# Reading an antibody interface on a streptococcal acetyltransferase

A loop lysine, held by hydrogen bonds to the antibody's light-chain backbone, marks this site on an acetyltransferase from Streptococcus. Beside it, largely nonpolar strands face the heavy chain.

Target: MDKQAHSENQITLLALLNDEIAGIVNITADQRKRVQHIGDLFIVIGKKYWNNGLGSLLLEEVVEWAQASGILRRLQLTVQTRNQAAVHLYQKNGFVIEGRQDRGAYIEEGKFIDVYLMGRLID

Starting antibody Fv: VH: QVQLQQSGAELVKPGASVKISCKASGVNFRAVLINWVKQRPGKGLEWIGQILLFIGVTNYNGKFKGKATLTADKSSSTAYMQLSSLSSEDSAVYFCARWDLESETIAMDYWGQGTSVTVSS VL: DIQMTQTTSSLSASLGDRVTISCRASQDISNYLNWYQQKPDGTVKLLIYYASNLESGVPSRFSGSGSGTDYSLTISNLEQEDIATYFCQQDYKSPYTFGGGTKLEIK

Backbone model:
């Protein structure tokens, strides 16, 4: 696993398998004091690398980093409602569904998908 | 829509270096790997390497280490490949192609138009 | 490195024919095998990924099959626009390698 901290409230973790880029997790955050405690989480694992626990590992690592940051108090993300495996993974890691946006994202050719808004507090 | 736009043809002298670009539009730069592929006239295709646009991490074909250097500028969604110590064997068309970690298509699904590099004395 | 072999370098066929292009890997690549089409003008397009999945927008007359080390691309009802060179490529293990290509011509 390769790490690159960008600031006190932003990081990227990279999963490498035999020099192949298998997955990435990233927290972006605003630097303004009123909202710098909020991290926007992005995670993706290439389909080739699914079903080996890599997503759980990356998520656990980034949550631990966020807990140790001293600045982040909330992580949040958007996930497709149809991606129940990802929803389940986030829930196992303390995220809760806070809302649903029907037609929350455009994907292609006039098609839209529904999304969940999920959050986790850090205390 | 996804588009990969490559820089124009290059005519260069042996021993020089050249840097070609690939601007990606319509992509999620956090999840996009830009691959580079070489095709000499009448020859097959060779994979050179790939770069993650977001943070610039690379995976090279060992054959091209020392010859090709991949970089990225995430602010403009542009990948670059520099070829050094050019010789006649480097004369080729060079393609960029995307692999999107978020896509169910696990392949290089969009290709640039190619950039011709000609090394001549 | 995994070697990809297309033993037929060129192939002539008539319009309406069914043609099959073969590709062999030097080791089991577990269906991580793609097919690309390069038109005479040099443009490259993905046709088939993961051995048998048809890419969006590709005509259904193209199909892929095979497993392990042996893979095939089949073009049914051959059309004029199918004049191209066809490359297989493995993305099982880096470095990702291509077959030598099979050039398809219409008689």
């Amino acid at each position: 696993m390769d790490k690159q901290a960008h600031s006190e409230n932003q990081i990227t973790l990279l999963a490498l398998l035999n020099d192949e880029i298998a997955g990435i997790v990233n927290i972006t955050a605003d630097q303004r004091k009123r909202v710098q405690h909020i991290g926007d989480l992005f995670i993706v694992i290439g389909k080739k690398y699914w079903n080996n626990g890599l997503g759980s590992l990356l998520l656990e690592e980034v949550v631990e980093w966020a807990q140790a940051s001293g600045i982040l108090r909330r992580l949040q993300l958007t996930v497709q409602t149809r991606n129940q495996a990802a929803v389940h993974l986030y829930q196992k890691n303390g995220f809760v569904i806070e809302g649903r946006q029907d037609r929350g994202a455009y994907i292609e050719e006039g098609k839209f998908i529904d999304v969940y808004l999920m959050g986790r507090l850090i205390d | 829509q996804v588009q990969l736009q490559q820089s124009g043809a290059e005519l260069v002298k042996p021993g020089a270096s050249v840097k070609i670009s690939c601007k990606a539009s319509g992509v999620n730069f956090r999840a996009v790997l830009i691959n580079w592929v070489k095709q000499r006239p009448g020859k097959g295709l060779e994979w050179i390497g790939q770069i993650l646009l977001f943070i610039g991490v690379t995976n090279y074909n060992g054959k091209f280490k020392g010859k090709a250097t991949l970089t990225a500028d995430k602010s403009s969604s542009t990948a670059y490949m520099q070829l050094s110590s050019l010789s006649s064997e480097d004369s080729a068309v060079y393609f960029c192609a995307r692999w999107d970690l978020e896509s169910e298509t696990i392949a290089m699904d969009y290709w640039g138009q190619g950039t011709s590099v000609t090394v001549s004395s | 490195d995994i070697q990809m072999t297309q033993t037929t370098s060129s192939l002539s066929a008539s319009l309406g024919d069914r043609v099959t292009i073969s590709c062999r890997a030097s080791q089991d690549i577990s269906n991580y095998l793609n097919w690309y089409q390069q038109k005479p003008d040099g443009t490259v397009k993905l046709l088939i990924y993961y051995a048998s999945n048809l890419e969006s927008g590709v005509p259904s007359r193209f199909s892929g099959s095979g497993s392990g080390t042996d893979y095939s691309l089949t073009i049914s009802n051959l059309e004029q626009e199918d004049i191209a060179t066809y490359f297989c490529q493995q993305d099982y293990k880096s470095p990702y390698t291509f077959g030598g290509g099979t050039k398809l011509e219409i008689k």

Every structure and change in binding described here is computed, not measured. Binder residues carry H: (heavy) or L: (light) and are numbered sequentially along each chain; target residues have no prefix. Each mutant is made from and compared with the current lead, initially the starting design.

## 1. H:I55T, H:E102D

H:Ile55 rests against Thr12 and Leu14, and H:Glu102 against Phe42 and Val44. What happens when both shrink?

Prediction: The modelled interface improves, and both substitutions carry forward. H:Thr55 keeps Leu14, H:Asp102 keeps Val44, and H:Leu101 leaves Val44. A new hydrogen bond from L:Ser56 to Glu109 may offset the reduced packing.

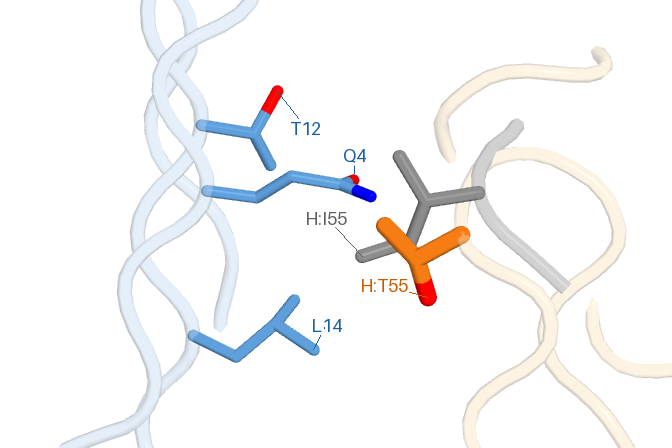
H:I55T near Thr12 and Leu14, with the old side chain gray, the new orange and target residues blue. In every panel, a dashed line is a polar contact in that particular model; a bond that most other predictions lack is treated as absent in the text.

## 2. H:R30H, H:F54T, L:D91Y, L:S94N

H:Arg30 hydrogen-bonds to Asn26 and touches Phe42; H:Phe54 covers Thr12, Ile24 and Asn26. L:Asp91 and L:Ser94 make backbone hydrogen bonds to Lys48 and Glu20, respectively. How do their replacements fare?

Prediction: Predicted affinity falls. The backbone bonds survive, but H:His30 loses Asn26, H:Thr54 only grazes Ile24, and packing on Ile21 thins. The heavy-chain losses are the likelier cause.

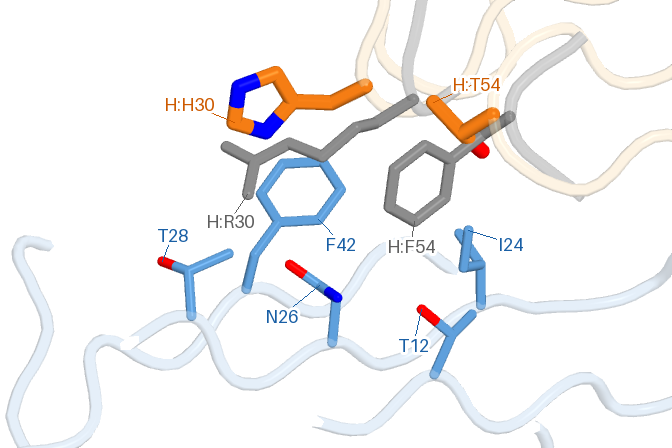
H:R30H and H:F54T beside Ile24, Asn26 and Phe42.

## 3. H:R30K, H:V57T, H:S103G

H:Arg30 engages Asn26 and Phe42, H:Val57 meets Leu14 and Ile21, and H:Ser103 has no steady partner. What do these modest substitutions bring?

Prediction: This is a better predicted binder and becomes the current lead. H:Lys30 and H:Thr57 keep the same partners, H:Gly103 brushes Lys47, and the Glu109 bond disappears. These contacts do not explain the gain.

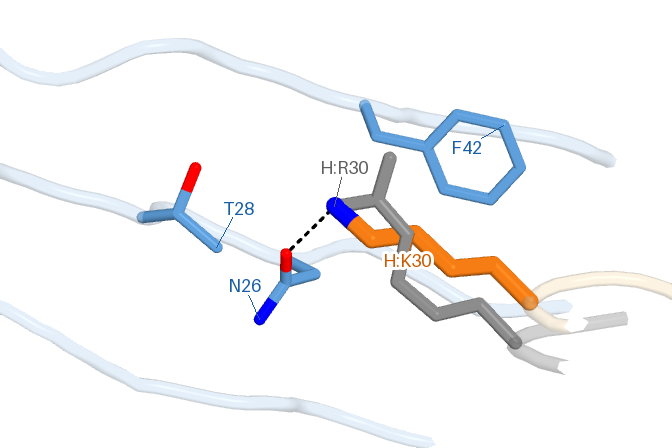
H:R30K beside Asn26, Thr28 and Phe42.

## 4. H:L33V, H:L52A, H:F54Y, H:D102V

H:Leu33 and H:Leu52 press on Ile21, H:Phe54 on Thr12, Ile24 and Asn26, and H:Asp102 on Val44. What if the leucines shrink, the ring gains a hydroxyl and the acid turns nonpolar?

Prediction: The modelled interface deteriorates sharply, leaving no reliable placement. Shorter side chains may fail to reach Ile21, though no single substitution is isolated.

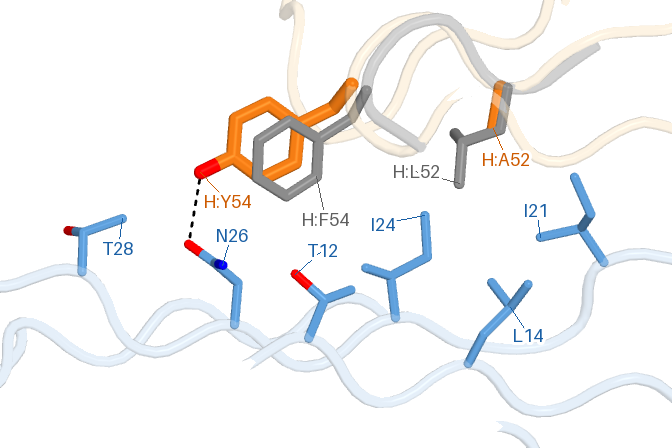
H:F54Y and H:L52A near Ile21, Ile24 and Asn26.

## 5. H:L52K, H:F54Y, H:T57I

H:Leu52 touches Ile21, H:Thr57 touches Ile21 and Leu14, and H:Phe54 lies over Ile24 and its neighbours. How does this patch take lysine, isoleucine and tyrosine?

Prediction: Predicted affinity falls steeply, and the binding position is uncertain. A charge against nonpolar Ile21 could be costly, as could the tyrosine shared with mutant 4.

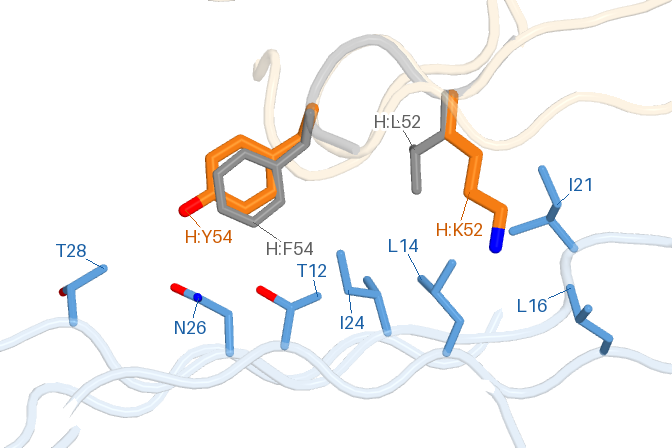
H:L52K and H:F54Y, laid onto the earlier design's pose, near Ile21 and Ile24.

## 6. H:N28S, H:L101R, H:G103R, L:Y32D

H:Leu101 sits against Ala22, Val44 and Gly46, and L:Tyr32 against Lys48. H:Asn28 skims Phe42, and H:Gly103 skims Lys47. What follows from a serine and three new charges?

Prediction: The mutant is a far poorer predicted binder, with no dependable pose. One possibility is that arginine suits the leucine's nonpolar surroundings badly.

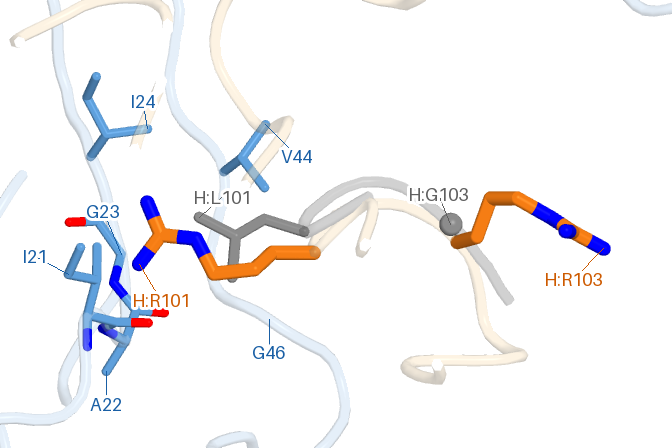
H:L101R and H:G103R, laid onto the earlier design's pose, near Ala22, Val44 and Gly46.

## 7. H:K30R, H:T55G, H:L101F

H:Lys30 engages Asn26 and Phe42, H:Thr55 touches Leu14, and H:Leu101 meets Ala22, Val44 and Gly46. What comes of redistributing their bulk?

Prediction: Predicted affinity falls a long way. H:Phe101 spreads over more of the strands, but H:Phe54 loses Ile24 and H:Arg30 loses Asn26. H:Gly55 trades Leu14 for a backbone hydrogen bond to Gln4. The new ring may gain its contacts by displacing neighbouring loops.

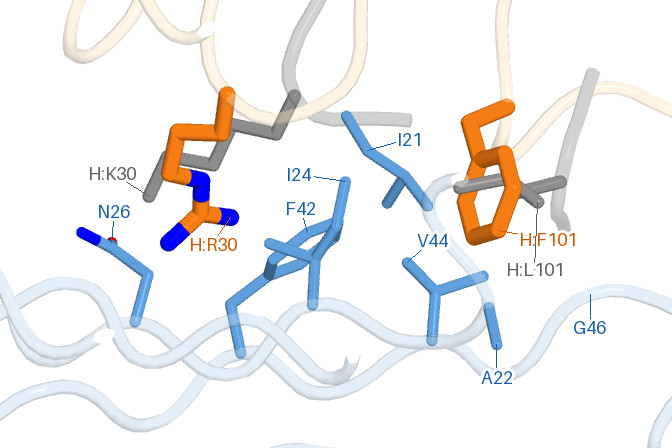
H:L101F and H:K30R near Ala22, Asn26, Phe42 and Val44.

## 8. H:K30V, H:F54N, H:T57V

H:Lys30 hydrogen-bonds to Asn26, H:Phe54 covers Thr12, Ile24 and Asn26, and H:Thr57 meets Leu14 and Ile21. What if polar and nonpolar character switch at each?

Prediction: The modelled interface deteriorates greatly. H:Val57 keeps its partners, but H:Val30 retains only Phe42, and H:Asn54 scarcely reaches Thr12 and Ile24. Losing the hydrogen bond and the broad aromatic surface probably both matter.

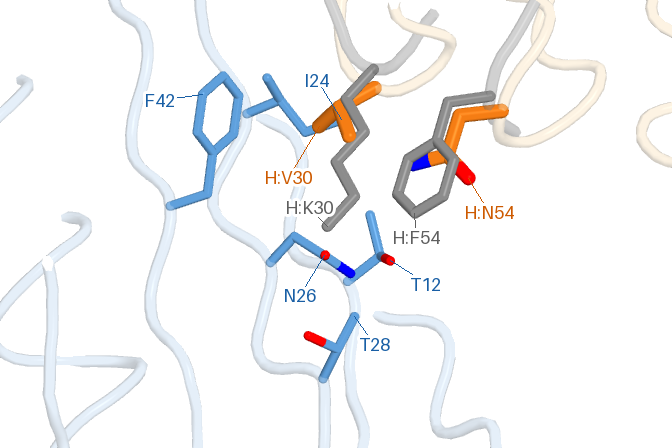
H:K30V and H:F54N beside Ile24, Asn26 and Phe42.

## 9. L:Y32E, L:D91E, L:S94A, L:Y96R

L:Tyr32 and L:Asp91 contact Lys48, while L:Ser94 and L:Tyr96 contact Glu20. What happens when all four change, with complementary charges replacing the tyrosines?

Prediction: The result is a poorer predicted binder. Both salt bridges form, but L:Arg96 also approaches positive Lys48, L:Ala94 loses the Glu20 bond, and L:Tyr92 loses its bond to Lys48. Repulsion and lost hydrogen bonds plausibly outweigh the bridges.

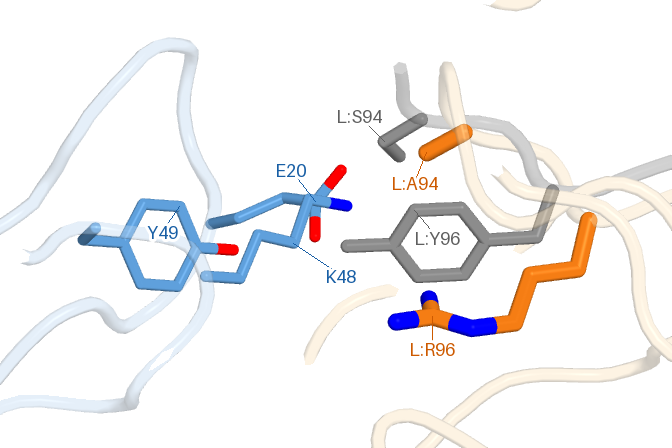
L:Y96R and L:S94A near Glu20 and Lys48.

## 10. H:L101Y, L:Y32H

H:Leu101 lies against Ala22, Val44 and Gly46, and L:Tyr32 against Lys48. How do tyrosine and histidine compare?

Prediction: Predicted affinity falls sharply. L:His32 keeps Lys48, and H:Tyr101 hydrogen-bonds to the Ile21 backbone. However, H:Phe54 leaves Ile24, H:Thr55 leaves Leu14 and H:Asp102 leaves Val44. As in mutant 7, a ring here seems to unsettle other contacts.

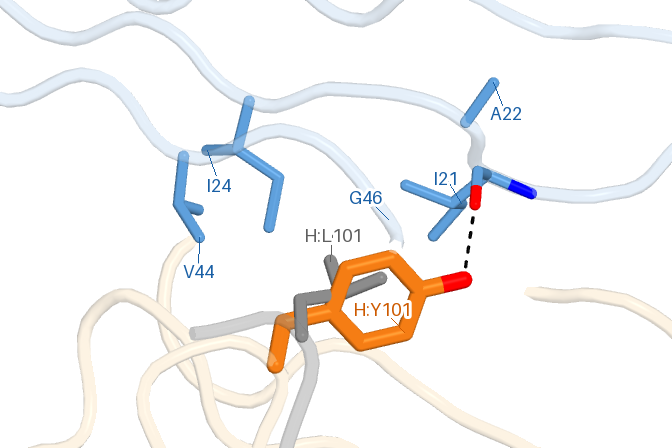
H:L101Y beside Ile21, Val44 and Gly46.

## 11. H:K30F, H:T55I, H:T57V

H:Lys30 engages Asn26 and Phe42, while H:Thr55 and H:Thr57 share Leu14. What if all three become hydrophobic?

Prediction: The modelled interface deteriorates markedly. H:Phe30 lies on Asn26, Thr28 and Phe42 but cannot supply the hydrogen bond. H:Ile55 adds Thr12, while H:Phe54 loses Ile24 and H:Asn59 stops packing against Asp19. Extra nonpolar surface apparently cannot repay those losses.

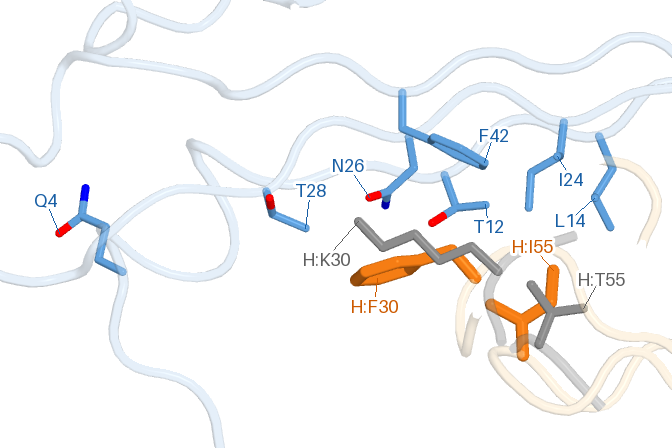
H:K30F and H:T55I near Thr12, Leu14, Asn26 and Phe42.

## 12. H:K30R, H:T55G

H:Lys30 bonds to Asn26, and H:Thr55 touches Leu14. What do these substitutions from mutant 7 do with H:Leu101 left in place?

Prediction: Predicted affinity falls, though less than in mutant 7. The Asn26 bond and that Leu14 contact vanish again, and H:Leu52 leaves Ile21, but H:Phe54 keeps Ile24. The comparison suggests that H:L101F carries its own penalty.

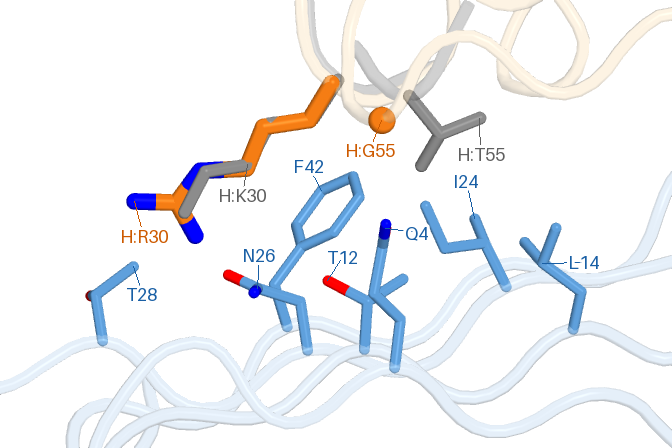
H:K30R and H:T55G near Gln4, Leu14, Asn26 and Phe42.

## 13. H:V32T, H:W99Y, H:D100R, L:Y92D

H:Val32 and H:Asp100 lack steady target contacts, H:Trp99 grazes Lys48, and L:Tyr92 bonds to Lys48 through its backbone. What comes of changing these side chains?

Prediction: Predicted affinity rises, and all four substitutions join the current lead. H:Arg100 and the unchanged H:Arg98 form salt bridges with Glu108, L:Asp92 keeps the backbone bond, and L:Tyr96 hydrogen-bonds to Glu20. H:Thr32 and H:Tyr99 have no steady partners. Reversing a negative charge near Glu108 is a plausible explanation, though it is not tested alone.

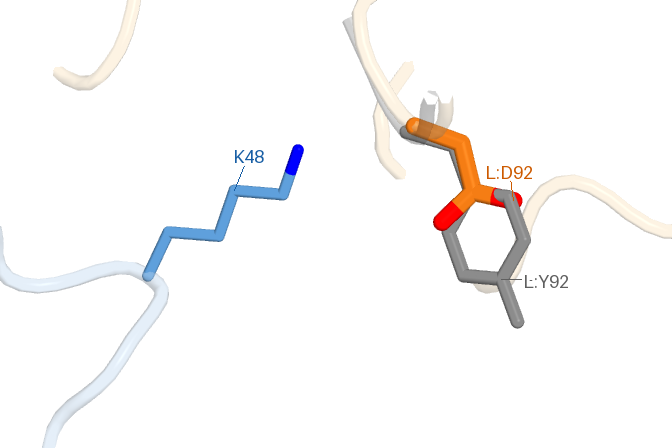
L:Y92D beside Lys48.

## 14. H:F54M, H:I106S, L:D91Y, L:S94D

H:Phe54 covers Ile24 and Asn26, and H:Ile106 leans on Lys47. L:Asp91 bonds to Lys48, and L:Ser94 to Glu20. How does the interface respond?

Prediction: This is a much poorer predicted binder. L:Tyr91 keeps its bond, but H:Met54 loses Ile24, H:Ser106 hardly reaches Lys47, and the salt bridge from H:Glu104 to Lys47 breaks. L:Asp94 gives up the Glu20 bond and sits near Asp19, probably adding repulsion to the lost packing.

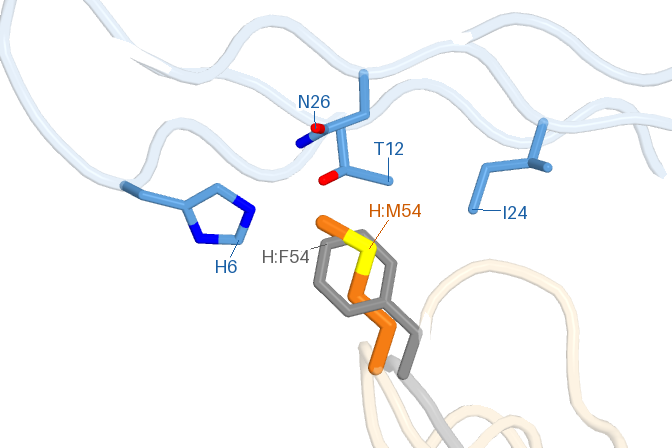
H:F54M near Thr12, Ile24 and Asn26.

## 15. H:V27N, H:N28W, H:K30I, H:L33W

H:Val27 brushes Glu108, H:Asn28 brushes Phe42, H:Lys30 engages Asn26 and Phe42, and H:Leu33 meets Ile21. What does remodelling this loop, CDR-H1, do?

Prediction: The modelled interface deteriorates severely, and the antibody cannot be placed with confidence. Two tryptophans may crowd the loop, and isoleucine cannot replace lysine's hydrogen bond.

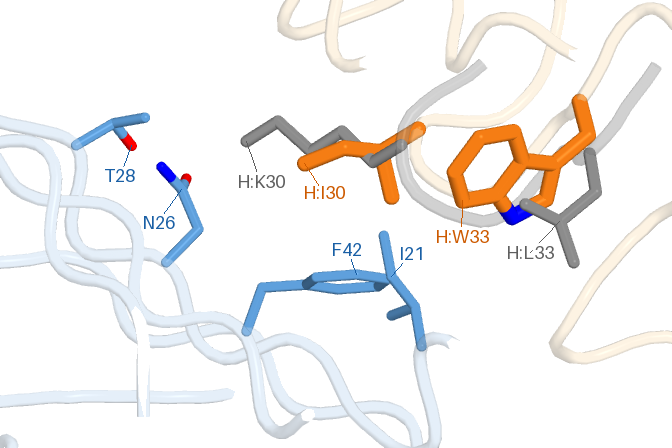
H:K30I and H:L33W near Ile21, Asn26 and Phe42.

## 16. H:K30R, H:T57I, L:D92E

H:Lys30 engages Asn26 and Phe42, H:Thr57 meets Leu14 and Ile21, and L:Asp92 bonds to Lys48. What if each grows without changing charge?

Prediction: Predicted affinity falls. All three keep their partners and hydrogen bonds, so the contacts leave this result unexplained.

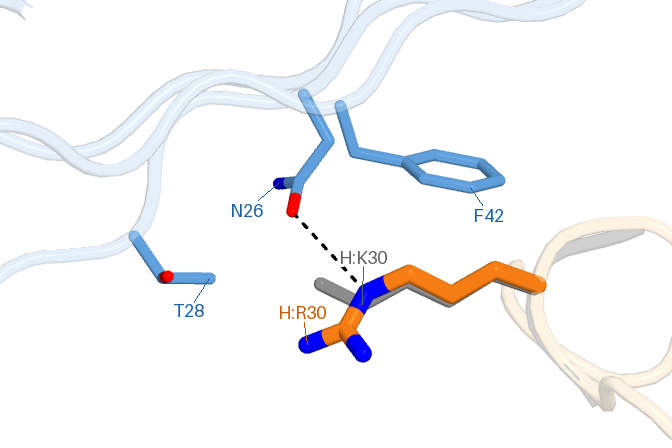
H:K30R beside Asn26, Thr28 and Phe42.

## 17. H:N59D, H:D102E, H:I106Y, L:Y32F

H:Asn59 hydrogen-bonds to the Asp19 backbone. H:Asp102 touches Val44, H:Ile106 touches Lys47, and L:Tyr32 touches Lys48. Which way does this combination go?

Prediction: The mutant is a far poorer predicted binder. H:Asp59 loses the hydrogen bond, while the other replacements keep their partners. Despite added Phe42 contacts, packing on Ile21 and Ile24 thins and the Lys47 salt bridge breaks. Aspartate lacks asparagine's donor group and may be repelled by Asp19 and Glu20.

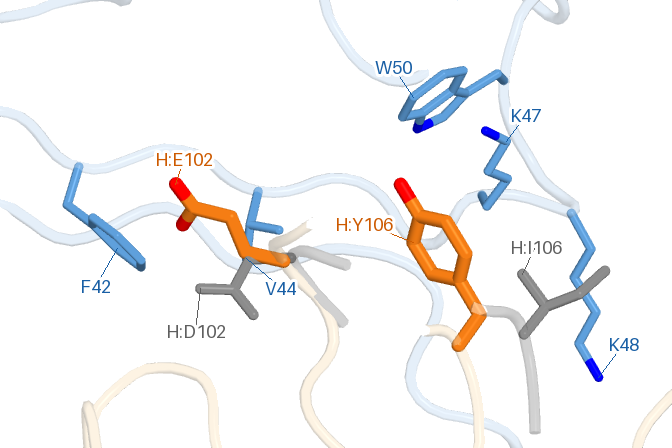
H:I106Y and H:D102E near Phe42, Val44 and Lys47.

## What does this target want?

Mutant 13 is the best overall, a far better predicted binder than the start, with a confidently modelled interface. It combines the substitutions of mutants 1, 3 and 13.

Final design: VH: QVQLQQSGAELVKPGASVKISCKASGVNFKATLINWVKQRPGKGLEWIGQILLFTGTTNYNGKFKGKATLTADKSSSTAYMQLSSLSSEDSAVYFCARYRLDGETIAMDYWGQGTSVTVSS VL: DIQMTQTTSSLSASLGDRVTISCRASQDISNYLNWYQQKPDGTVKLLIYYASNLESGVPSRFSGSGSGTDYSLTISNLEQEDIATYFCQQDDKSPYTFGGGTKLEIK

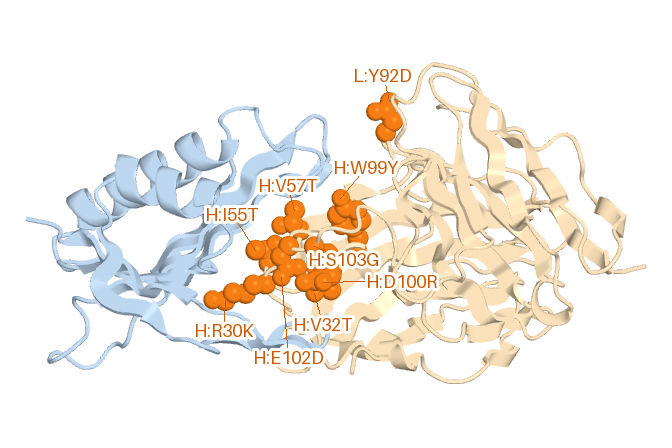
The final complex, with the target pale blue, the binder pale orange and side chains that differ from the start as orange spheres.

Across the strands, the predictions favor fitted nonpolar packing: H:Leu33 and H:Leu52 on Ile21, H:Phe54 on Ile24, and H:Leu101 on Val44. Compact H:Thr55 and H:Thr57 suit Leu14, and H:Asp102 suffices beside Val44. Hydrogen-bond donors are preferred at H:Lys30, for Asn26, and H:Asn59, for Asp19.

Around the loops, they favor H:Arg98 and H:Arg100 facing Glu108, with H:Glu104 and H:Ile106 at Lys47. Lys48 takes the L:Tyr32 ring and backbone bonds from L:Asp91 and L:Asp92, while nearby Glu20 takes neutral L:Ser94 and L:Tyr96.

Because substitutions come in groups, individual preferences remain inferences. Still, the predictions argue against replacing H:Phe54, enlarging H:Leu101, putting acids beside Asp19 or positive charge beside Lys48, and gaining new contacts at the expense of established hydrogen bonds.